Side-chain swaps in a nanobody against the Clostridium HTH-type transcriptional regulator Xre

Target sequence: MIKNNLKKLRGDLSQKTIADYVGITQQQYSNIERGDRIPSFGVALKLSHFFKKPIEEIFFTIIDNKQLSRTKRREAI

Starting nanobody, numbered sequentially along the chain: QVQLVESGGGLVQAGGSLRLSCTASGRTSSVDRMAWFRQAPGKERDRVSAILLHLGLPWYHDSVKGRFTISRDNAKNTVYLQMNSLKPEDTAVYYCAAREYEGDGTESDYAYWGQGTQVTVSS

Here is the predicted structure of the unmutated complex.
Amino acid sequence: MIKNNLKKLRGDLSQKTIADYVGITQQQYSNIERGDRIPSFGVALKLSHFFKKPIEEIFFTIIDNKQLSRTKRREAI
Amino acid sequence: QVQLVESGGGLVQAGGSLRLSCTASGRTSSVDRMAWFRQAPGKERDRVSAILLHLGLPWYHDSVKGRFTISRDNAKNTVYLQMNSLKPEDTAVYYCAAREYEGDGTESDYAYWGQGTQVTVSS
Repeated sequence: MIKNNLKKLRGDLSQKTIADYVGITQQQYSNIERGDRIPSFGVALKLSHFFKKPIEEIFFTIIDNKQLSRTKRREAI
Repeated sequence: QVQLVESGGGLVQAGGSLRLSCTASGRTSSVDRMAWFRQAPGKERDRVSAILLHLGLPWYHDSVKGRFTISRDNAKNTVYLQMNSLKPEDTAVYYCAAREYEGDGTESDYAYWGQGTQVTVSS
């Protein structure tokens, strides 16, 4: 599952402003912001430029993965 | 840190104009946007307008669209709010505020605030 922090990054800007910059409709942007749709790589790059953040700081995974959850990673060096 | 100094407030008759200025100093490279807020007596503080500094992209509250214009001068680290067609309901203290790229997500996104400048619109 891919999550994002676009709503926080957008703050007081309109969705239309961002959508116009990246070249998609406002509805398409809204779907991406809500997590209903994953952006194309081209759109993700434009969002990265818009917010001046690397893509991985905008879009990230929350992994509910049994391999990861089975170990106590807290003490790792 | 970032310091913000507002200017340009005052008394004006309805239908008149004022231009507010806000100059940022200090570690201004960490600031991604600036905004104008206003607060009338007995009311909550409202966001009036904002600008994304590196792209110059503005935002406006619906109540001020078409009357107010936010702009920036990168060379002076200054943003302006041109307020036209002023109405008595625009009377408030106007605050300049700045947001950093790495804002605190647990509190207000705007970490730095000016002292405020009074705008009074008489009929």

All structures and binding outcomes described here are computed, and none comes from an assay.

(1) The starting nanobody is the first template, the best design so far against which a mutant is compared. His54Gly changes a CDR2 residue whose partners are unknown, because the template has no reliably modelled position on the target. The prediction is that this swap may render the binder less potent at binding than the template. The mutant also lacks a reliable position. Glycine removes the side chain and loosens the backbone, but no contacts are available to explain the decline.

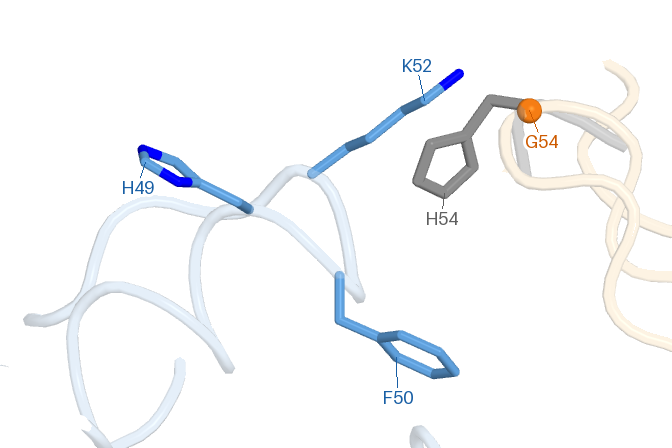
His54Gly near target His49, Phe50 and Lys52, with the old side chain in gray, the new residue in orange and target residues in blue. Throughout, dashed lines are the polar contacts of just the one model drawn; a bond that most other predictions lack is treated as absent in the text.

(2) Arg33Asp reverses a charge in CDR1, where the arginine has no assignable partner. The mutant is predicted to associate with the target less readily than the template. Its placement remains uncertain, so a preference for positive charge here is only a possibility.

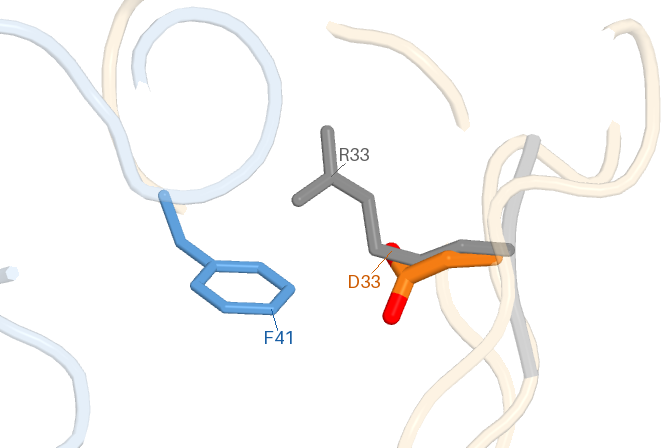
Arg33Asp with target Phe41, the old binder overlaid on the mutant's pose.

(3) Arg33Glu+Arg99Leu replaces arginines in CDR1 and CDR3, neither with known contacts. Should the binder carry both swaps, its predicted affinity will fall. No dependable binding mode emerges, and the effect of the acid cannot be separated from that of the leucine.

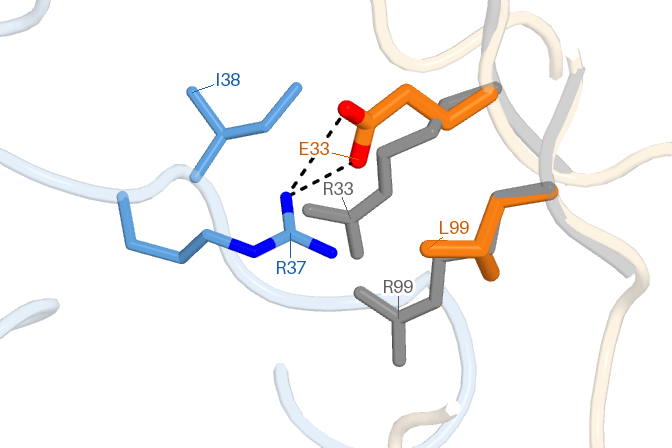
Arg33Glu+Arg99Leu with target Arg37 and Ile38, the old binder overlaid on the mutant's pose.

(4) Arg33Trp+Gly103Trp puts large aromatic rings into CDR1 and CDR3, again at positions without established partners. In the model, the pair may leave the binder less potent than the template. The added hydrophobic surface yields no settled interface from which to draw a reason.

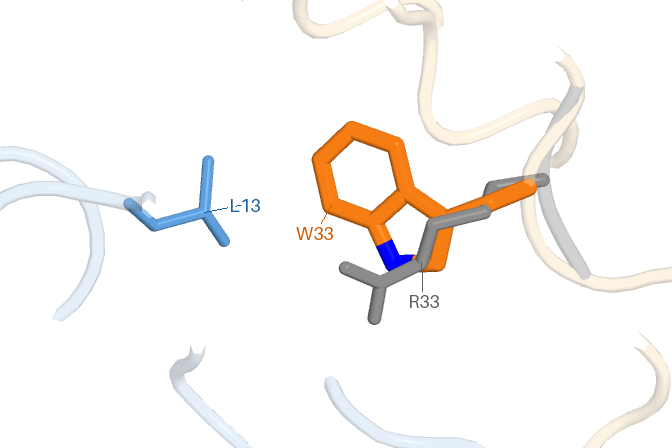
Arg33Trp with target Leu13, the old binder overlaid on the mutant's pose.

(5) Leu55Pro+Leu57Asn replaces two CDR2 leucines whose contacts are undefined. This mutant is expected to associate less readily than the template, and it too cannot be placed with confidence. Proline constrains the backbone and asparagine makes a nonpolar site polar, so either could be responsible.

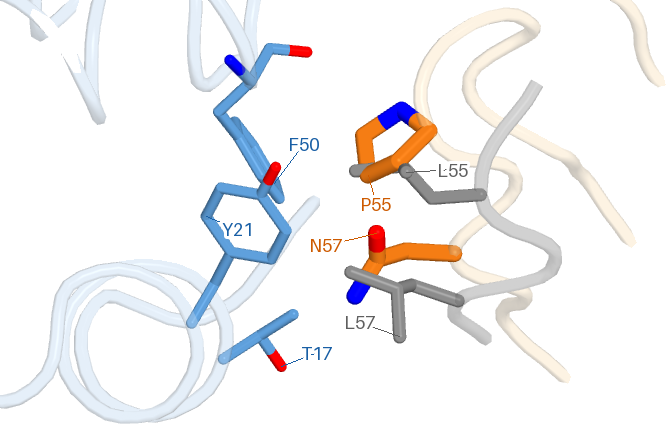
Leu55Pro+Leu57Asn near target Thr17, Tyr21 and Phe50.

(6) Arg33Lys+Leu55Pro keeps the positive charge in CDR1 and repeats the CDR2 proline, with the partners of both old residues still unknown. With these swaps, computed affinity falls. The complex stays unresolved, and the accompanying proline prevents a judgment on whether lysine can stand in for arginine. The starting nanobody remains the template.

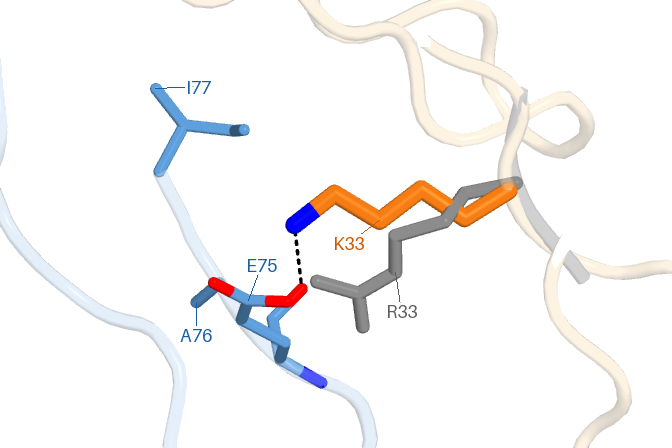
Arg33Lys with target Glu75, Ala76 and Ile77, the old binder overlaid on the mutant's pose.

(7) Leu57Ile+Arg99Trp alters CDR2 and CDR3, where neither old residue has a defined contact. The swaps are predicted to make the binder more potent than the template, and the complex now adopts a credible arrangement. Binder Ile57 packs against target Tyr21 and Phe50, while binder Trp99 lies on target Gly11. A branched hydrocarbon suits an aromatic patch, and glycine, lacking a side chain, leaves backbone exposed for a flat ring to cover. Either contact could help anchor the binder, and neither swap is tested alone. This mutant becomes the template.

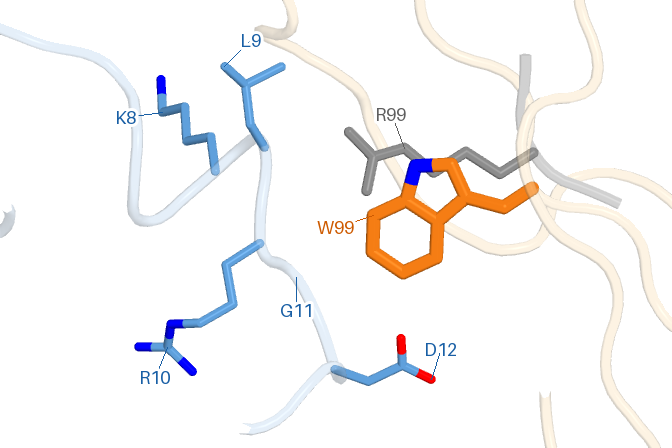
Arg99Trp beside the target segment from Lys8 to Asp12, including Gly11.

(8) Tyr101Trp+Tyr110His changes two CDR3 tyrosines. Tyr101 packs against target Leu9 and Lys53, and Tyr110 both touches and hydrogen-bonds to target Asp12. The mutant is predicted to associate far less readily than the template, and the defined binding mode disappears. Tryptophan may be too bulky for the first site, or histidine too short to reach the aspartate from the second. Both tyrosines are retained.

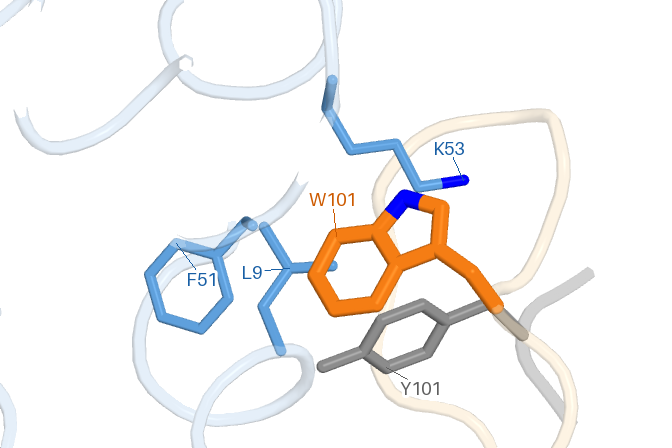
Tyr101Trp with target Leu9, Phe51 and Lys53, the mutant overlaid on the template's pose.

(9) Leu52Asn+Trp59Leu acts on CDR2, where Leu52 rests against target Phe50 and Trp59 only grazes target Thr17. Should the binder carry this pair, its predicted affinity will hold roughly steady. Asn52 makes only marginal contact with target Phe50, and binder His54 loses its hydrogen bond to that residue's backbone, but Leu59 now packs against target Leu13. A nonpolar contact gained may offset one weakened. The template is unchanged.

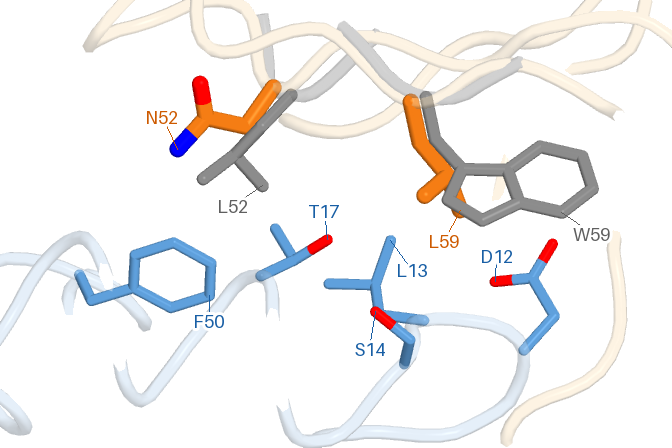
Leu52Asn+Trp59Leu with target Asp12, Leu13, Ser14, Thr17 and Phe50.

(10) Leu52Val shortens the same binder leucine, which contacts target Phe50. According to the model, this swap may render the binder more potent than the template. Val52 keeps the contact, while binder Asp32 gains one with target Lys52. Binder His54 gives up its hydrogen bond to the backbone of target Phe50 and packs against that residue instead. A smaller side chain that is still nonpolar, unlike asparagine, probably lets the neighboring loops settle against the target without sacrificing its own packing. Val52 joins the template.

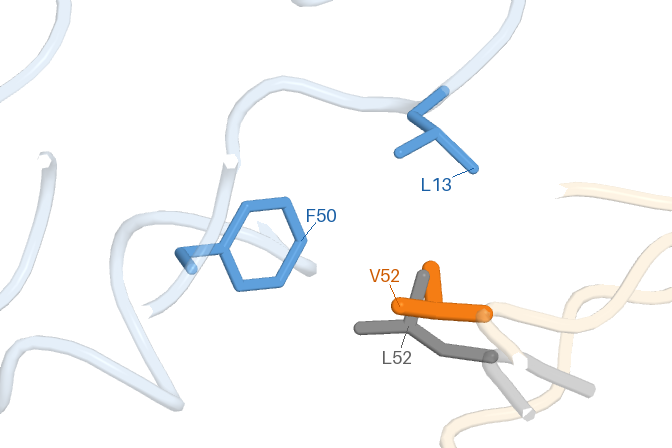
Leu52Val with target Leu13 and Phe50.

(11) Asp32Glu+His54Tyr enlarges both of those neighbors. Asp32, in CDR1, touches target Lys52. His54, in CDR2, sits against target Phe50 and Lys52 and hydrogen-bonds to the backbone of target His49. The mutant is expected to associate far less readily than the template, and it has no reliable placement. Glutamate preserves the charge but adds length, and tyrosine cannot reproduce the hydrogen-bond geometry of histidine. Crowding around target Lys52 or loss of the backbone bond is plausible, though the blame cannot be assigned to one swap.

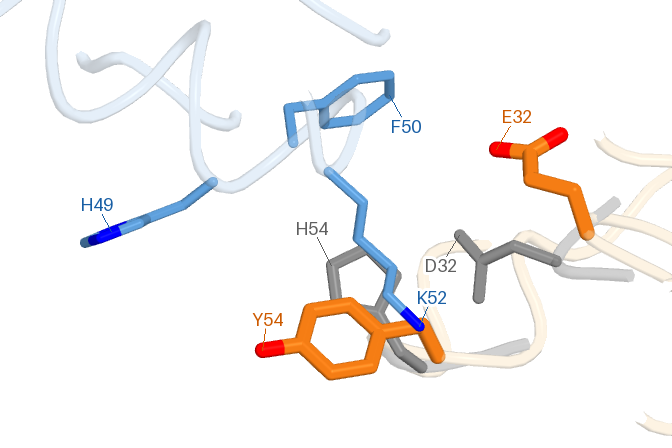
Asp32Glu+His54Tyr near target His49, Phe50 and Lys52.

(12) Arg33Glu+Tyr101Arg changes CDR1 and CDR3. In the template, Arg33 hydrogen-bonds to the backbone of target Leu9 and Arg10, forms a salt bridge with target Asp12 and touches target Leu13. Tyr101 lies against target Leu9 and Lys53. With both swaps, predicted affinity falls sharply and the binder no longer docks consistently. Each plausibly brings like charges together, binder Glu33 near target Asp12 and binder Arg101 near target Lys53. Glutamate also cannot donate the hydrogen bonds that arginine supplies. Neither swap is kept.

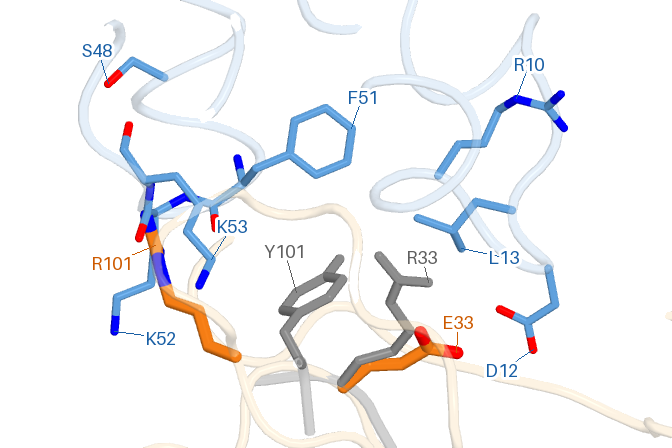
Arg33Glu+Tyr101Arg with target Arg10, Asp12, Leu13, Phe51, Lys52 and Lys53, the mutant overlaid on the template's pose.

(13) Pro58Thr+Trp59Thr replaces adjacent CDR2 residues. Pro58 has no persistent target contact, and Trp59 merely brushes target Thr17. The pair is predicted to render the binder far more potent than the template. Thr58 still makes no lasting contact, but Thr59 now packs against target Thr17. Leucine at this position also touches the target more firmly than tryptophan does, which suggests that a smaller side chain fits better. Removing the proline may also let the loop adjust, so the gain belongs to the pair. Both threonines enter the template.

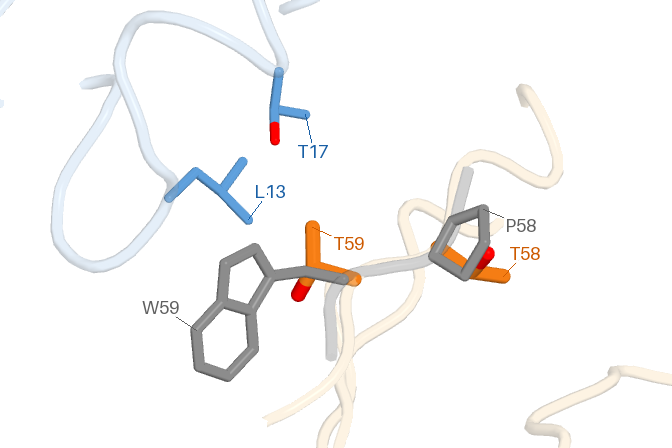
Pro58Thr+Trp59Thr with target Leu13 and Thr17.

(14) Trp99His shrinks the CDR3 ring that covers target Gly11. The mutant is predicted to associate less readily than the template. His99 holds no steady contact with the target, and binder Glu102 loses its salt bridge with target Lys53. The broad tryptophan ring probably both reaches the glycine and helps position the rest of CDR3. Because this swap is made alone, it directly supports keeping Trp99.

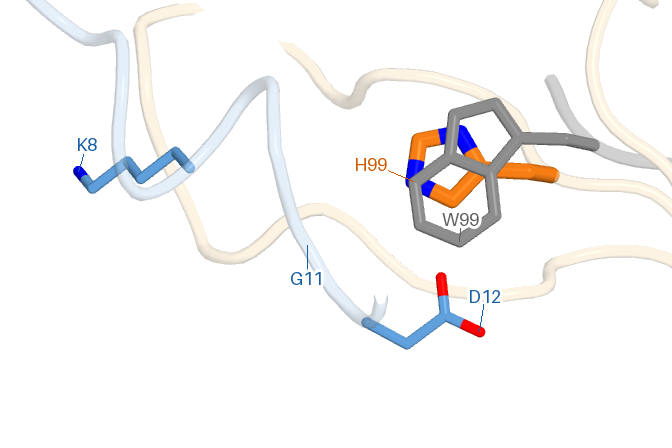
Trp99His with target Lys8, Gly11 and Asp12.

(15) Trp99Thr+Asp104His replaces the same tryptophan on target Gly11, along with a CDR3 aspartate that lightly touches target Lys8 and Glu75. Should the binder carry these swaps, its computed affinity will drop steeply. The binder shifts on the target, Thr99 makes no stable contact, and His104 only skims target Lys53 and Glu57. Binder Tyr101 gains packing and a backbone hydrogen bond with target Lys52, but the salt bridge from binder Glu102 to target Lys53 is lost again. The result fits a need for a large ring at binder position 99, although His104 may contribute to the decline.

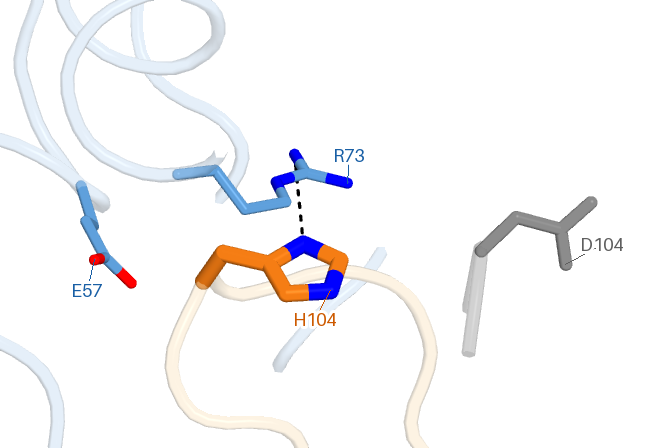
Asp104His with target Glu57 and Arg73, the old binder overlaid on the mutant's pose.

(16) Leu55Val shortens a CDR2 leucine that packs against target Tyr21 and Phe50. The prediction is that it may leave the binder less potent than the template. Val55 touches the same aromatic residues, so the contacts do not explain the difference. The shorter side chain may simply cover them less fully. Leu55 stays.

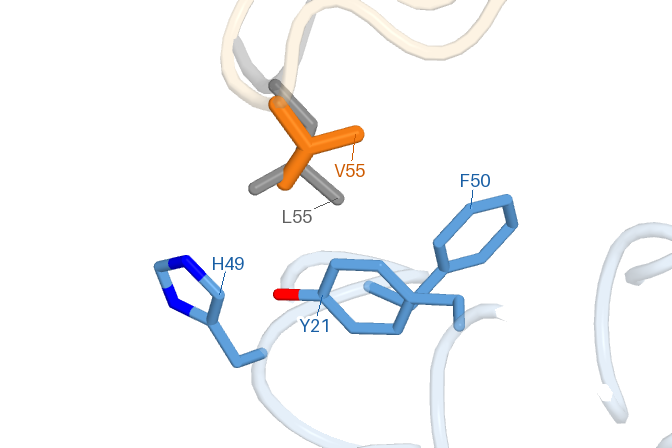
Leu55Val with target Tyr21, His49 and Phe50.

The best design is mutant 13, which carries Leu52Val+Leu57Ile+Pro58Thr+Trp59Thr+Arg99Trp relative to the starting nanobody. It is predicted to bind far better than the start, and its interface is modelled with confidence.

Final sequence: QVQLVESGGGLVQAGGSLRLSCTASGRTSSVDRMAWFRQAPGKERDRVSAIVLHLGITTYHDSVKGRFTISRDNAKNTVYLQMNSLKPEDTAVYYCAAWEYEGDGTESDYAYWGQGTQVTVSS

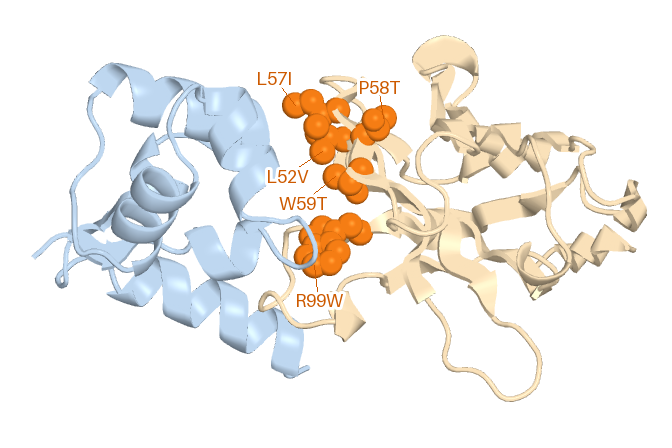
The final complex, with the target in pale blue, the binder in pale orange and the side chains that differ from the start as orange spheres.

On the target's aromatic patch, Tyr21 and Phe50, the predictions favor nonpolar CDR2 side chains of well-matched size. Binder position 55 prefers leucine to valine, position 52 prefers valine to leucine, and position 57 is served by isoleucine. Binder His54 adds packing and a hydrogen bond to the backbone of target His49, with binder Asp32 alongside it on target Lys52. Near target Thr17, the favored arrangement is a compact Thr59 preceded by Thr58.

At the target's Gly11–Asp12 loop, the predictions favor a broad ring and positively charged or hydrogen-bonding partners. Binder Trp99 covers the glycine, binder Arg33 and the framework residue Arg47 form salt bridges with the aspartate, and binder Tyr110 hydrogen-bonds to it. Elsewhere in CDR3, Tyr101 packs against target Leu9, Phe51 and Lys53, and Glu102 pairs with target Lys53 and Arg74. The roles of binder Arg47 and Glu102 rest on modelled contacts alone, as neither is swapped.

The predictions argue against shrinking binder Trp99 or Leu55. On the less specific evidence of paired swaps, they also disfavor replacing the binder's Tyr101 and Tyr110, enlarging its Asp32 and His54, and placing like charges opposite target Asp12 and Lys53.